One methionine of ClpS lies against all of the first four residues of the binder examined here, a minibinder of 93 residues. ClpS, the target, is the bacterial adapter protein that delivers substrates to the ATP-dependent Clp protease. Every structure and every effect on binding below is computed rather than measured.

Target sequence: MSGQETFNDTHSATQSRSGTQEPSLYKVVLLNDDFTPMDFVVELIMKFFRKSLEESTRIMLNVHHEGRGVCGIYPREIAETKVLEVNSHARRSGHPLKCLMERD

Starting binder: QKPPERENKEVTAQDLKELLKELNKIPKDDPIGIELRKSFKELLRVFRKVKKQKKDGTLDEFNAEYLFVMHELIKVMIKKGIAEWKRRKAQGQ

That methionine is target M38. Beside it, the binder's N-terminal Q1 makes backbone hydrogen bonds to target N32, D33 and H64. The binder's third helix covers a neighbouring surface that includes target L53, E54, T57, R58, L61 and H65. Each step modifies the baseline, meaning the best design up to that point.

## Step 1: Y66V

Once Y66V is made, the predicted interaction with the target is greatly strengthened. The tyrosine in helix 3 lies across target E54, T57, R58 and L61, and valine keeps all but E54. Binder K49 now forms a salt bridge with target E54, while binder F62 and N63 reach target R58. The smaller side chain probably lets its neighbours settle closer. Y66V is carried forward.

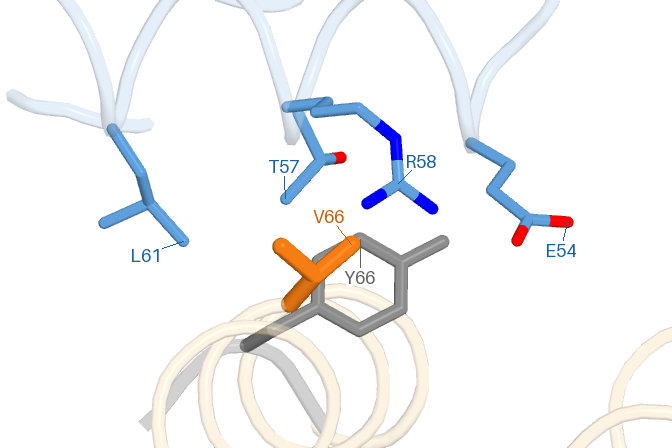
Y66V beside target E54, T57, R58 and L61, with the old side chain gray, the new one orange and target residues blue. These views use one predicted model apiece and draw its polar contacts as dashes; the text goes by what most predictions agree on, which may be fewer bonds.

## Step 2: Q1K

Q1K in the binder is expected to leave affinity about intact. Glutamine bonds through its backbone to target N32 and D33 and rests on M38 and V41, whereas lysine finds no lasting partner. The contacts do not explain why this loss costs so little. The baseline keeps Q1.

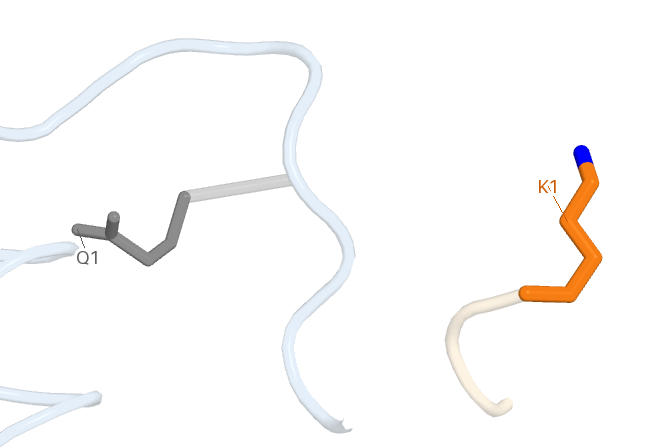
Q1K, with the old binder laid onto the new pose and no target residue near enough to draw.

## Step 3: V66T

The V66T variant is predicted to engage the target less strongly than the baseline. Threonine still meets target T57 and R58 but loses L61. It has valine's shape with a hydroxyl in place of one methyl, which likely suits a neighbouring leucine less well. Valine stays.

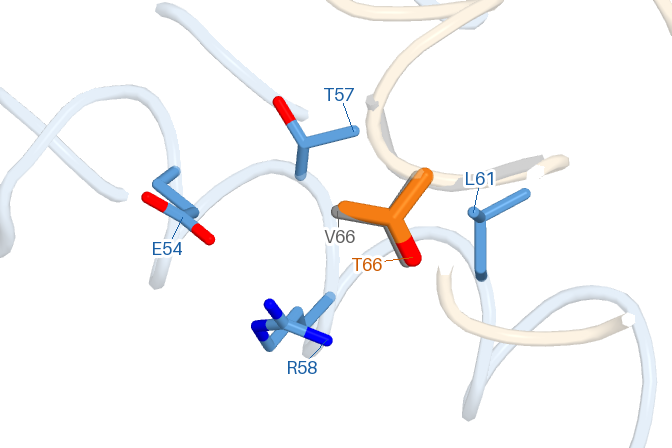
V66T with target E54, T57, R58 and L61.

## Step 4: K54E, V66A and I74L

After K54E, V66A and I74L, the binder shows a large computed loss in affinity. Binder position 54, in helix 2, has no steady contact either way, and L74 meets target L53 as isoleucine does. A66 loses target R58 and only grazes T57 and L61. Binder L73 gains target L53, but binder E65 stops resting on target H65. An underfilled position 66 is a plausible cause, though it is not isolated here. None of the three is kept.

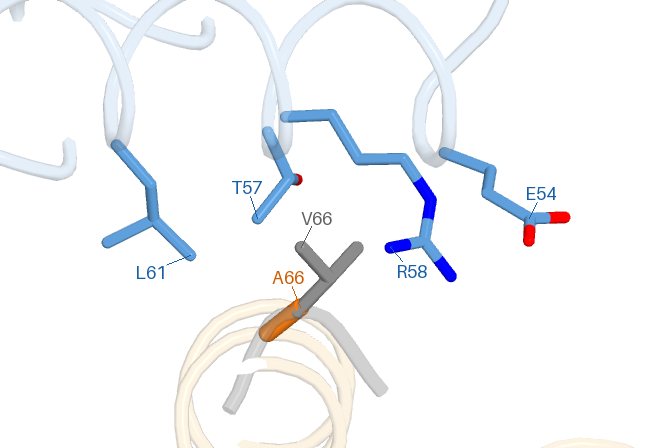
V66A with target E54, T57, R58 and L61.

## Step 5: L67F

The prediction is that L67F strengthens binding. Leucine at this helix 3 position makes no steady contact, while phenylalanine brushes target E54 and R58. The ring may help cover the edge of the interface, although such light contact hardly explains the gain. L67F joins Y66V in the baseline.

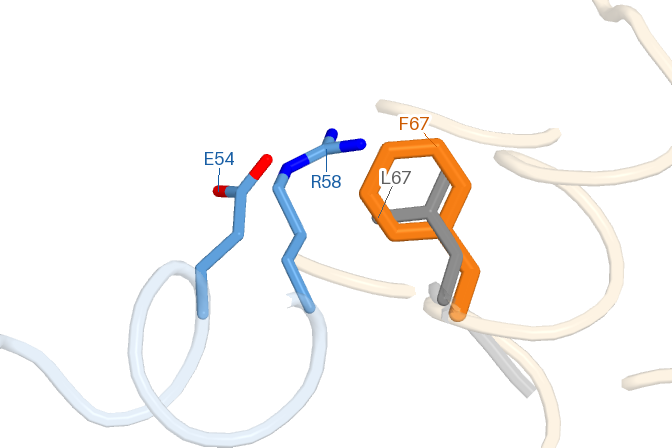
L67F near target E54 and R58.

## Step 6: Q1F, K54E and N63D

Once Q1F, K54E and N63D are made, the modelled interaction remains about as in the baseline. F1 keeps backbone bonds to target N32 and D33 and enters a pocket lined by target residues including M38, V41, M60, V63 and L97. Binder D63 turns a hydrogen bond with target R58 into a salt bridge, and binder position 54 still has no partner. The richer contacts bring no clear advantage, perhaps because the substitutions offset one another. The baseline is unchanged.

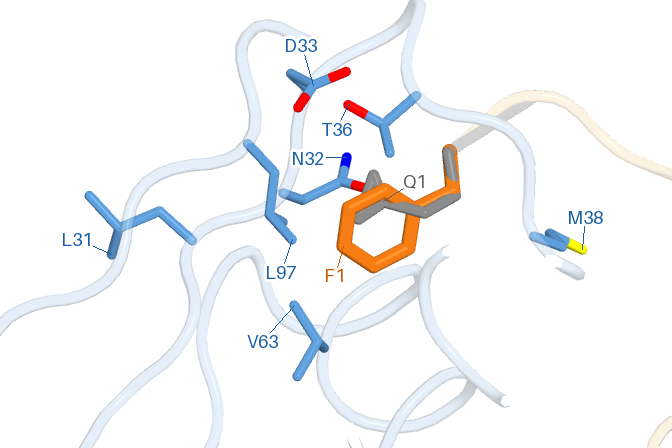
Q1F among target L31, N32, D33, T36, M38, V63 and L97.

## Step 7: L73I

L73I is expected to leave affinity essentially as it is. Both side chains sit against target D39 and V42 from helix 3. They share size and hydrophobic character, so the shifted branch apparently matters little. L73 remains.

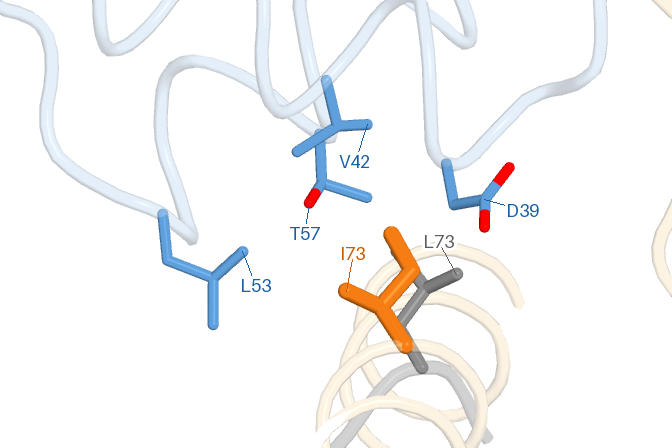
L73I with target D39, V42, L53 and T57.

## Step 8: E42Y

The E42Y variant is computed to engage the target about as strongly as the baseline. Glutamate, in helix 2, only skims target L53, and tyrosine lies more fully against it. A ring suits a leucine, but this contact may be too peripheral to matter. The substitution is not kept.

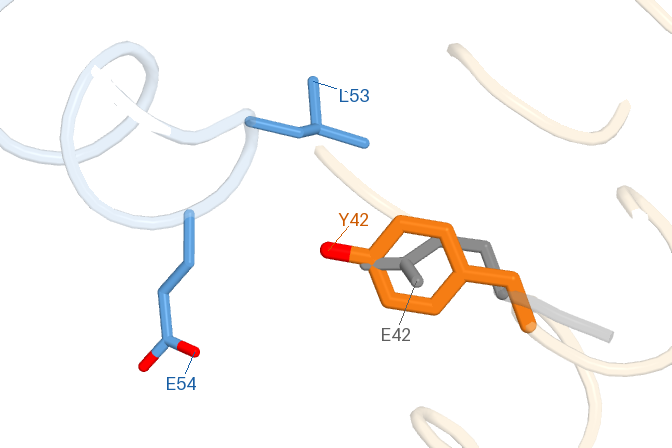
E42Y beside target L53 and E54.

## Step 9: F62Y

After F62Y, the binder shows a predicted loss in affinity. Phenylalanine in helix 3 presses against target R58 and L61. Tyrosine loses L61 and only brushes target R58 and N62. The added hydroxyl needs water or a polar partner and may draw the ring off its hydrophobic seat. F62 stays.

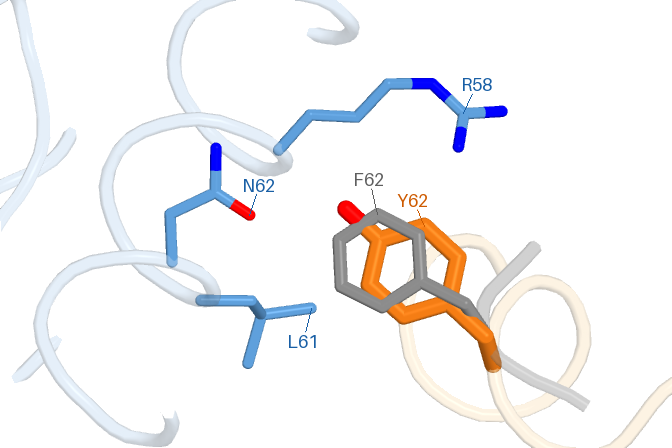
F62Y with target R58, L61 and N62.

## Step 10: V69W

The expectation is that V69W weakens binding. Valine in helix 3 fits against target T57 and L61. Tryptophan keeps L61 and reaches target M38 but gives up T57, which suggests that the indole is too bulky to sit where valine does. The baseline retains V69.

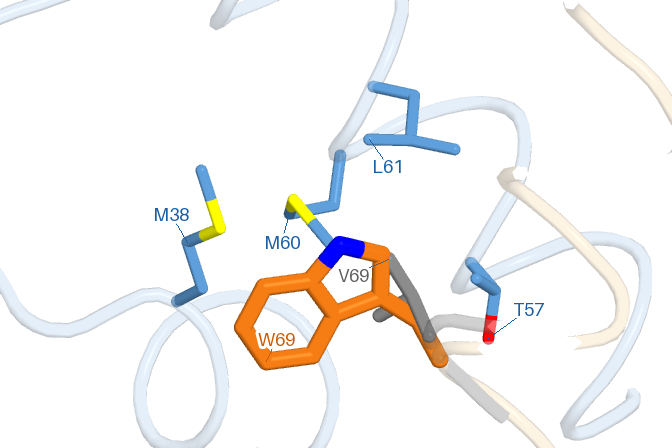
V69W with target M38, T57, M60 and L61.

## Step 11: K2H, E42D and F62S

Once K2H, E42D and F62S are made, the predicted interaction is undermined. Binder position 2 loses its backbone bond to target T36, position 42 its light touch on target L53, and position 62 its hold on target R58 and L61. A new salt bridge from binder K80 to target D39 does not compensate. Harm from losing the ring would agree with step 9, but the three effects cannot be separated. All are dropped.

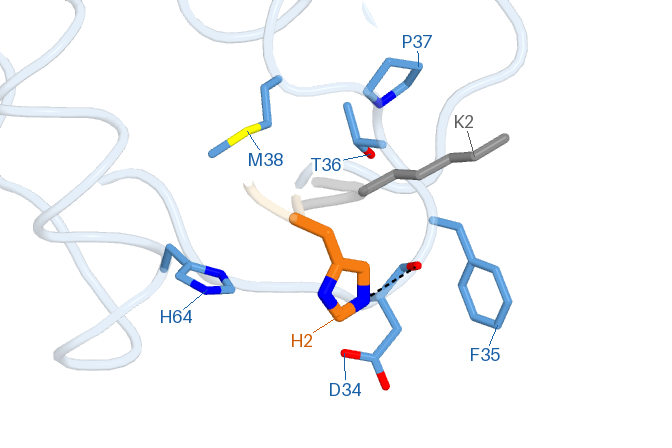
K2H with target D34, F35, T36, P37, M38 and H64.

## Step 12: K2S

K2S is expected to leave affinity roughly intact. The backbone hydrogen bond between this loop residue and target T36 disappears, and serine makes only glancing contact with target H64. That bond seems dispensable in this setting. K2 is retained.

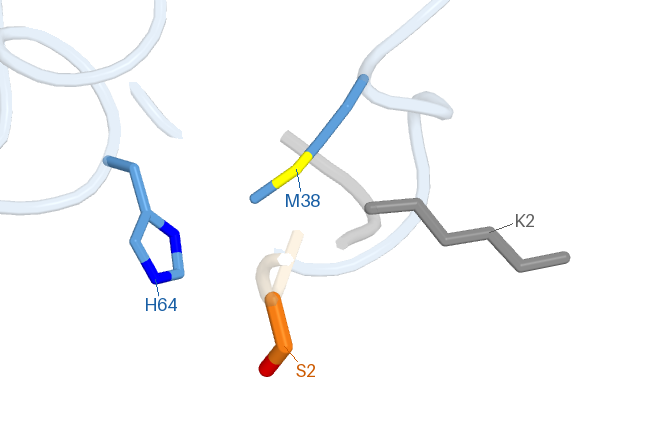
K2S near target M38 and H64, with the old binder laid onto the new pose.

## Step 13: Q1H, K2W and E42Q

The variant with Q1H, K2W and E42Q is predicted to engage the target about as strongly as the baseline. H1 loses glutamine's contacts with target N32, D33 and V41. W2 trades the backbone bond to target T36 for packing against target M38, and Q42 skims target L53 as before. The tryptophan may offset the losses, or this loop may contribute little as it stands. None is carried forward.

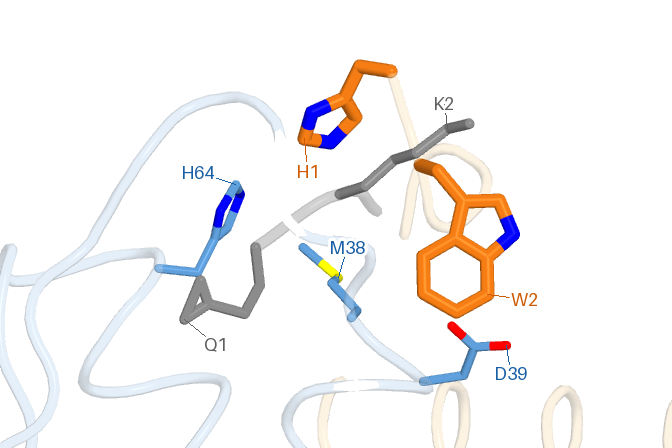
K2W and Q1H near target M38, D39 and H64, with the old binder laid onto the new pose.

## Step 14: V66Y

After V66Y, the binder shows a large predicted loss in affinity. Tyrosine regains target E54, but the links from binder K49 to target E54 and from binder N63 to target R58 both break. Binder E65 also stops packing against target H65, and a few new contacts elsewhere do not make up for this. The result mirrors step 1 and supports the idea that the ring holds its neighbours away. V66 stays.

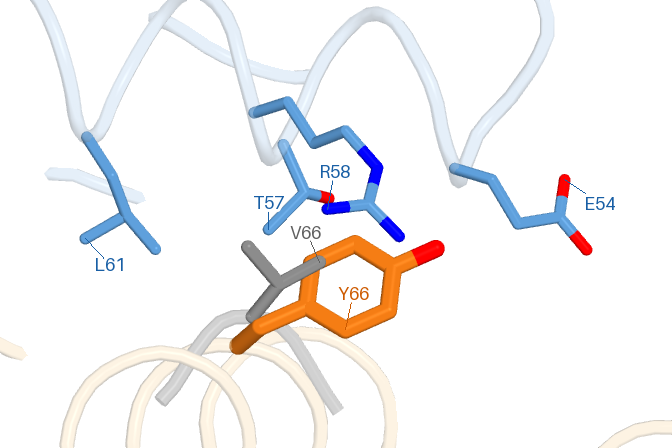
V66Y with target E54, T57, R58 and L61.

## Step 15: P4L

The prediction is that P4L leaves binding about unchanged. Proline in the N-terminal loop rests on target M38, while leucine lightly touches M38 and D39. Neither proline's rigidity nor its closer fit appears essential. The baseline keeps P4.

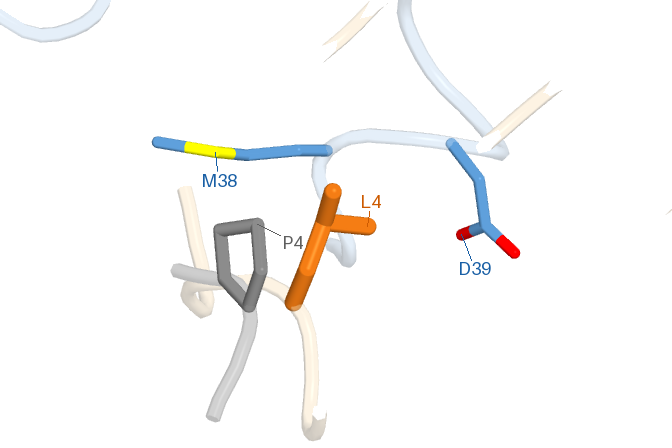
P4L beside target M38 and D39.

## Step 16: M70Q

Once M70Q is made, the modelled interaction is severely undermined. Methionine in helix 3 spans target L53, E54 and T57, and glutamine loses T57. The two are similar in length, so the likely cost lies in placing a polar amide on a patch that offers it no hydrogen bond. M70 remains.

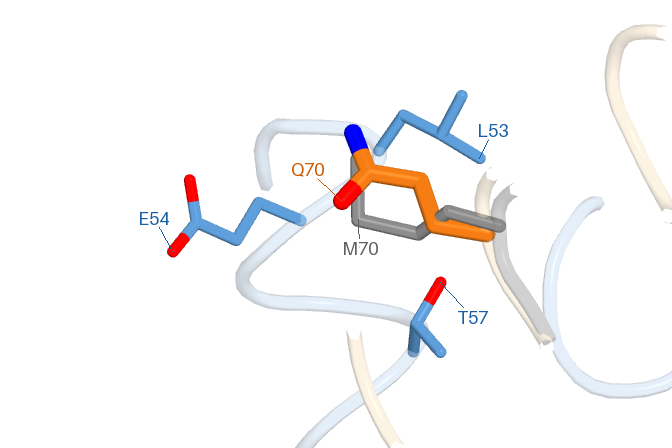
M70Q with target L53, E54 and T57.

## Step 17: E42M

E42M is expected to leave affinity much the same. Methionine grazes target L53 just as glutamate does, and binder Q1 picks up contact with target H64. As in step 8, a more hydrophobic residue here offers no clear benefit. E42 stays.

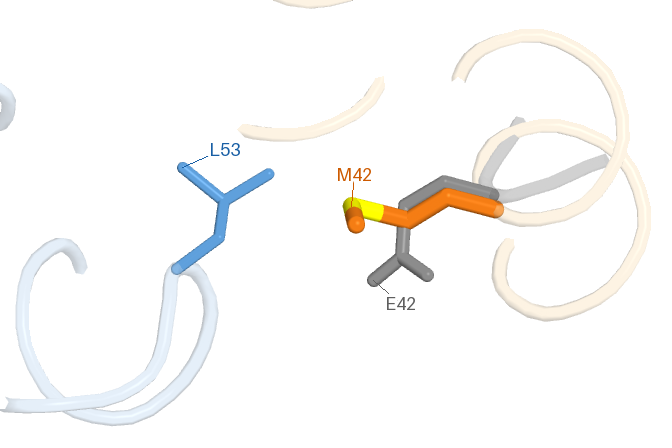
E42M near target L53.

## Step 18: E65K

The E65K variant is predicted to engage the target far less strongly than the baseline. Glutamate in helix 3 lies against target L61 and H65 and hydrogen bonds to that histidine. Lysine keeps a hydrogen bond but loses the packing against both. A positive charge may also be less welcome beside a histidine. The substitution is dropped.

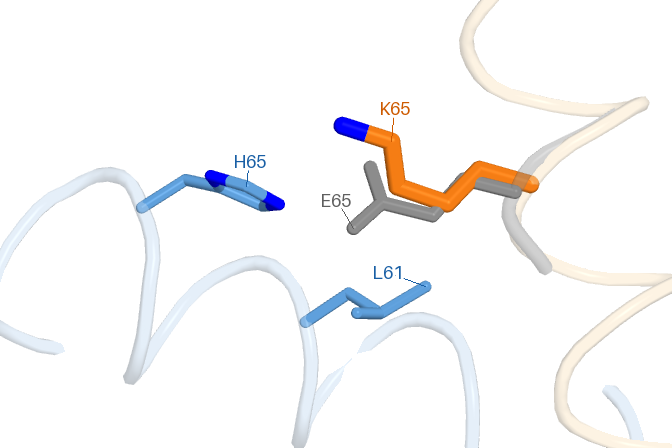
E65K with target L61 and H65.

## Step 19: Q1F, L73T and I74A

After Q1F, L73T and I74A, the binder shows a large predicted gain in affinity. Where glutamine packs only against target V41, F1 fills the pocket seen in step 6 and also reaches target L31. In helix 3, T73 keeps target D39 and V42 and adds L53, which A74 now only brushes. Binder S39 meets target L53 and binder E42 bonds to target S52, although binder E65 loses its packing on target H65.

The smaller residues at 73 and 74 may let helix 2 approach while the ring anchors the N-terminus. No single substitution can take the credit, especially as the set containing Q1F in step 6 brings no gain. All three are carried forward.

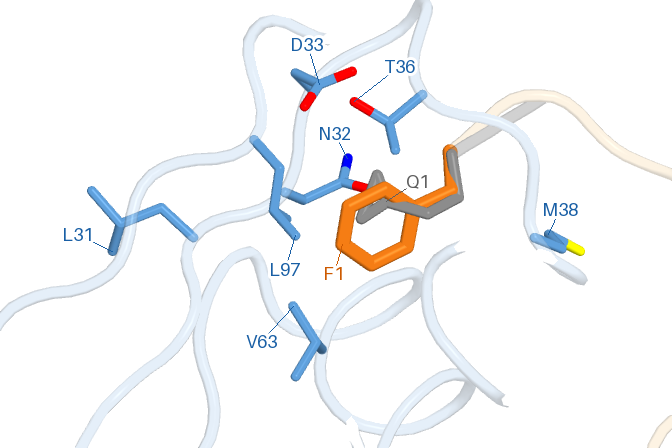
Q1F among target L31, N32, D33, T36, M38, V63 and L97.

## What the predictions favor

The best design overall comes from step 19 and carries Q1F, Y66V, L67F, L73T and I74A. It is predicted to bind far better than the start, and its interface is modelled with confidence.

Final binder: FKPPERENKEVTAQDLKELLKELNKIPKDDPIGIELRKSFKELLRVFRKVKKQKKDGTLDEFNAEVFFVMHETAKVMIKKGIAEWKRRKAQGQ

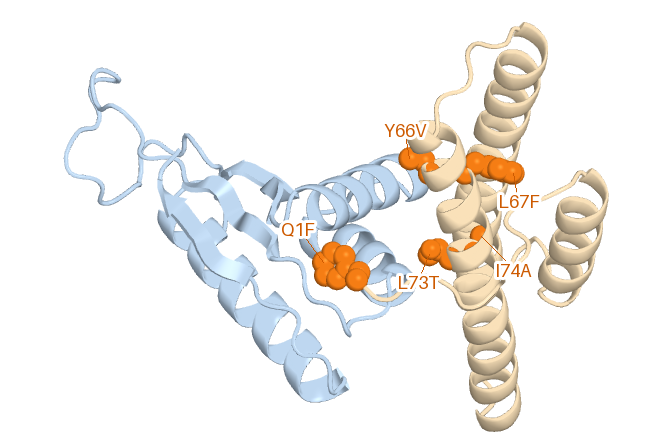
The whole final complex, with the target pale blue, the binder pale orange and side chains that differ from the start as orange spheres.

The predictions favor a binder whose helix 3 fits closely along the target helix running from L53 to H65. Binder position 66 does best with compact, nonpolar valine, which leaves binder K49 and N63 able to reach target E54 and R58. Around it, the favored residues are phenylalanine at 62 and 67, glutamate at 65, valine at 69 and methionine at 70. An N-terminal phenylalanine in the target's hydrophobic pocket is favored in combination with small residues at 73 and 74. Binder positions 2, 4 and 42 tolerate the single substitutions tried.

The changes to avoid are those predicted to disturb the helix face: large rings at 66 or 69, added polar groups at 62, 66 or 70, and lysine in place of glutamate at 65.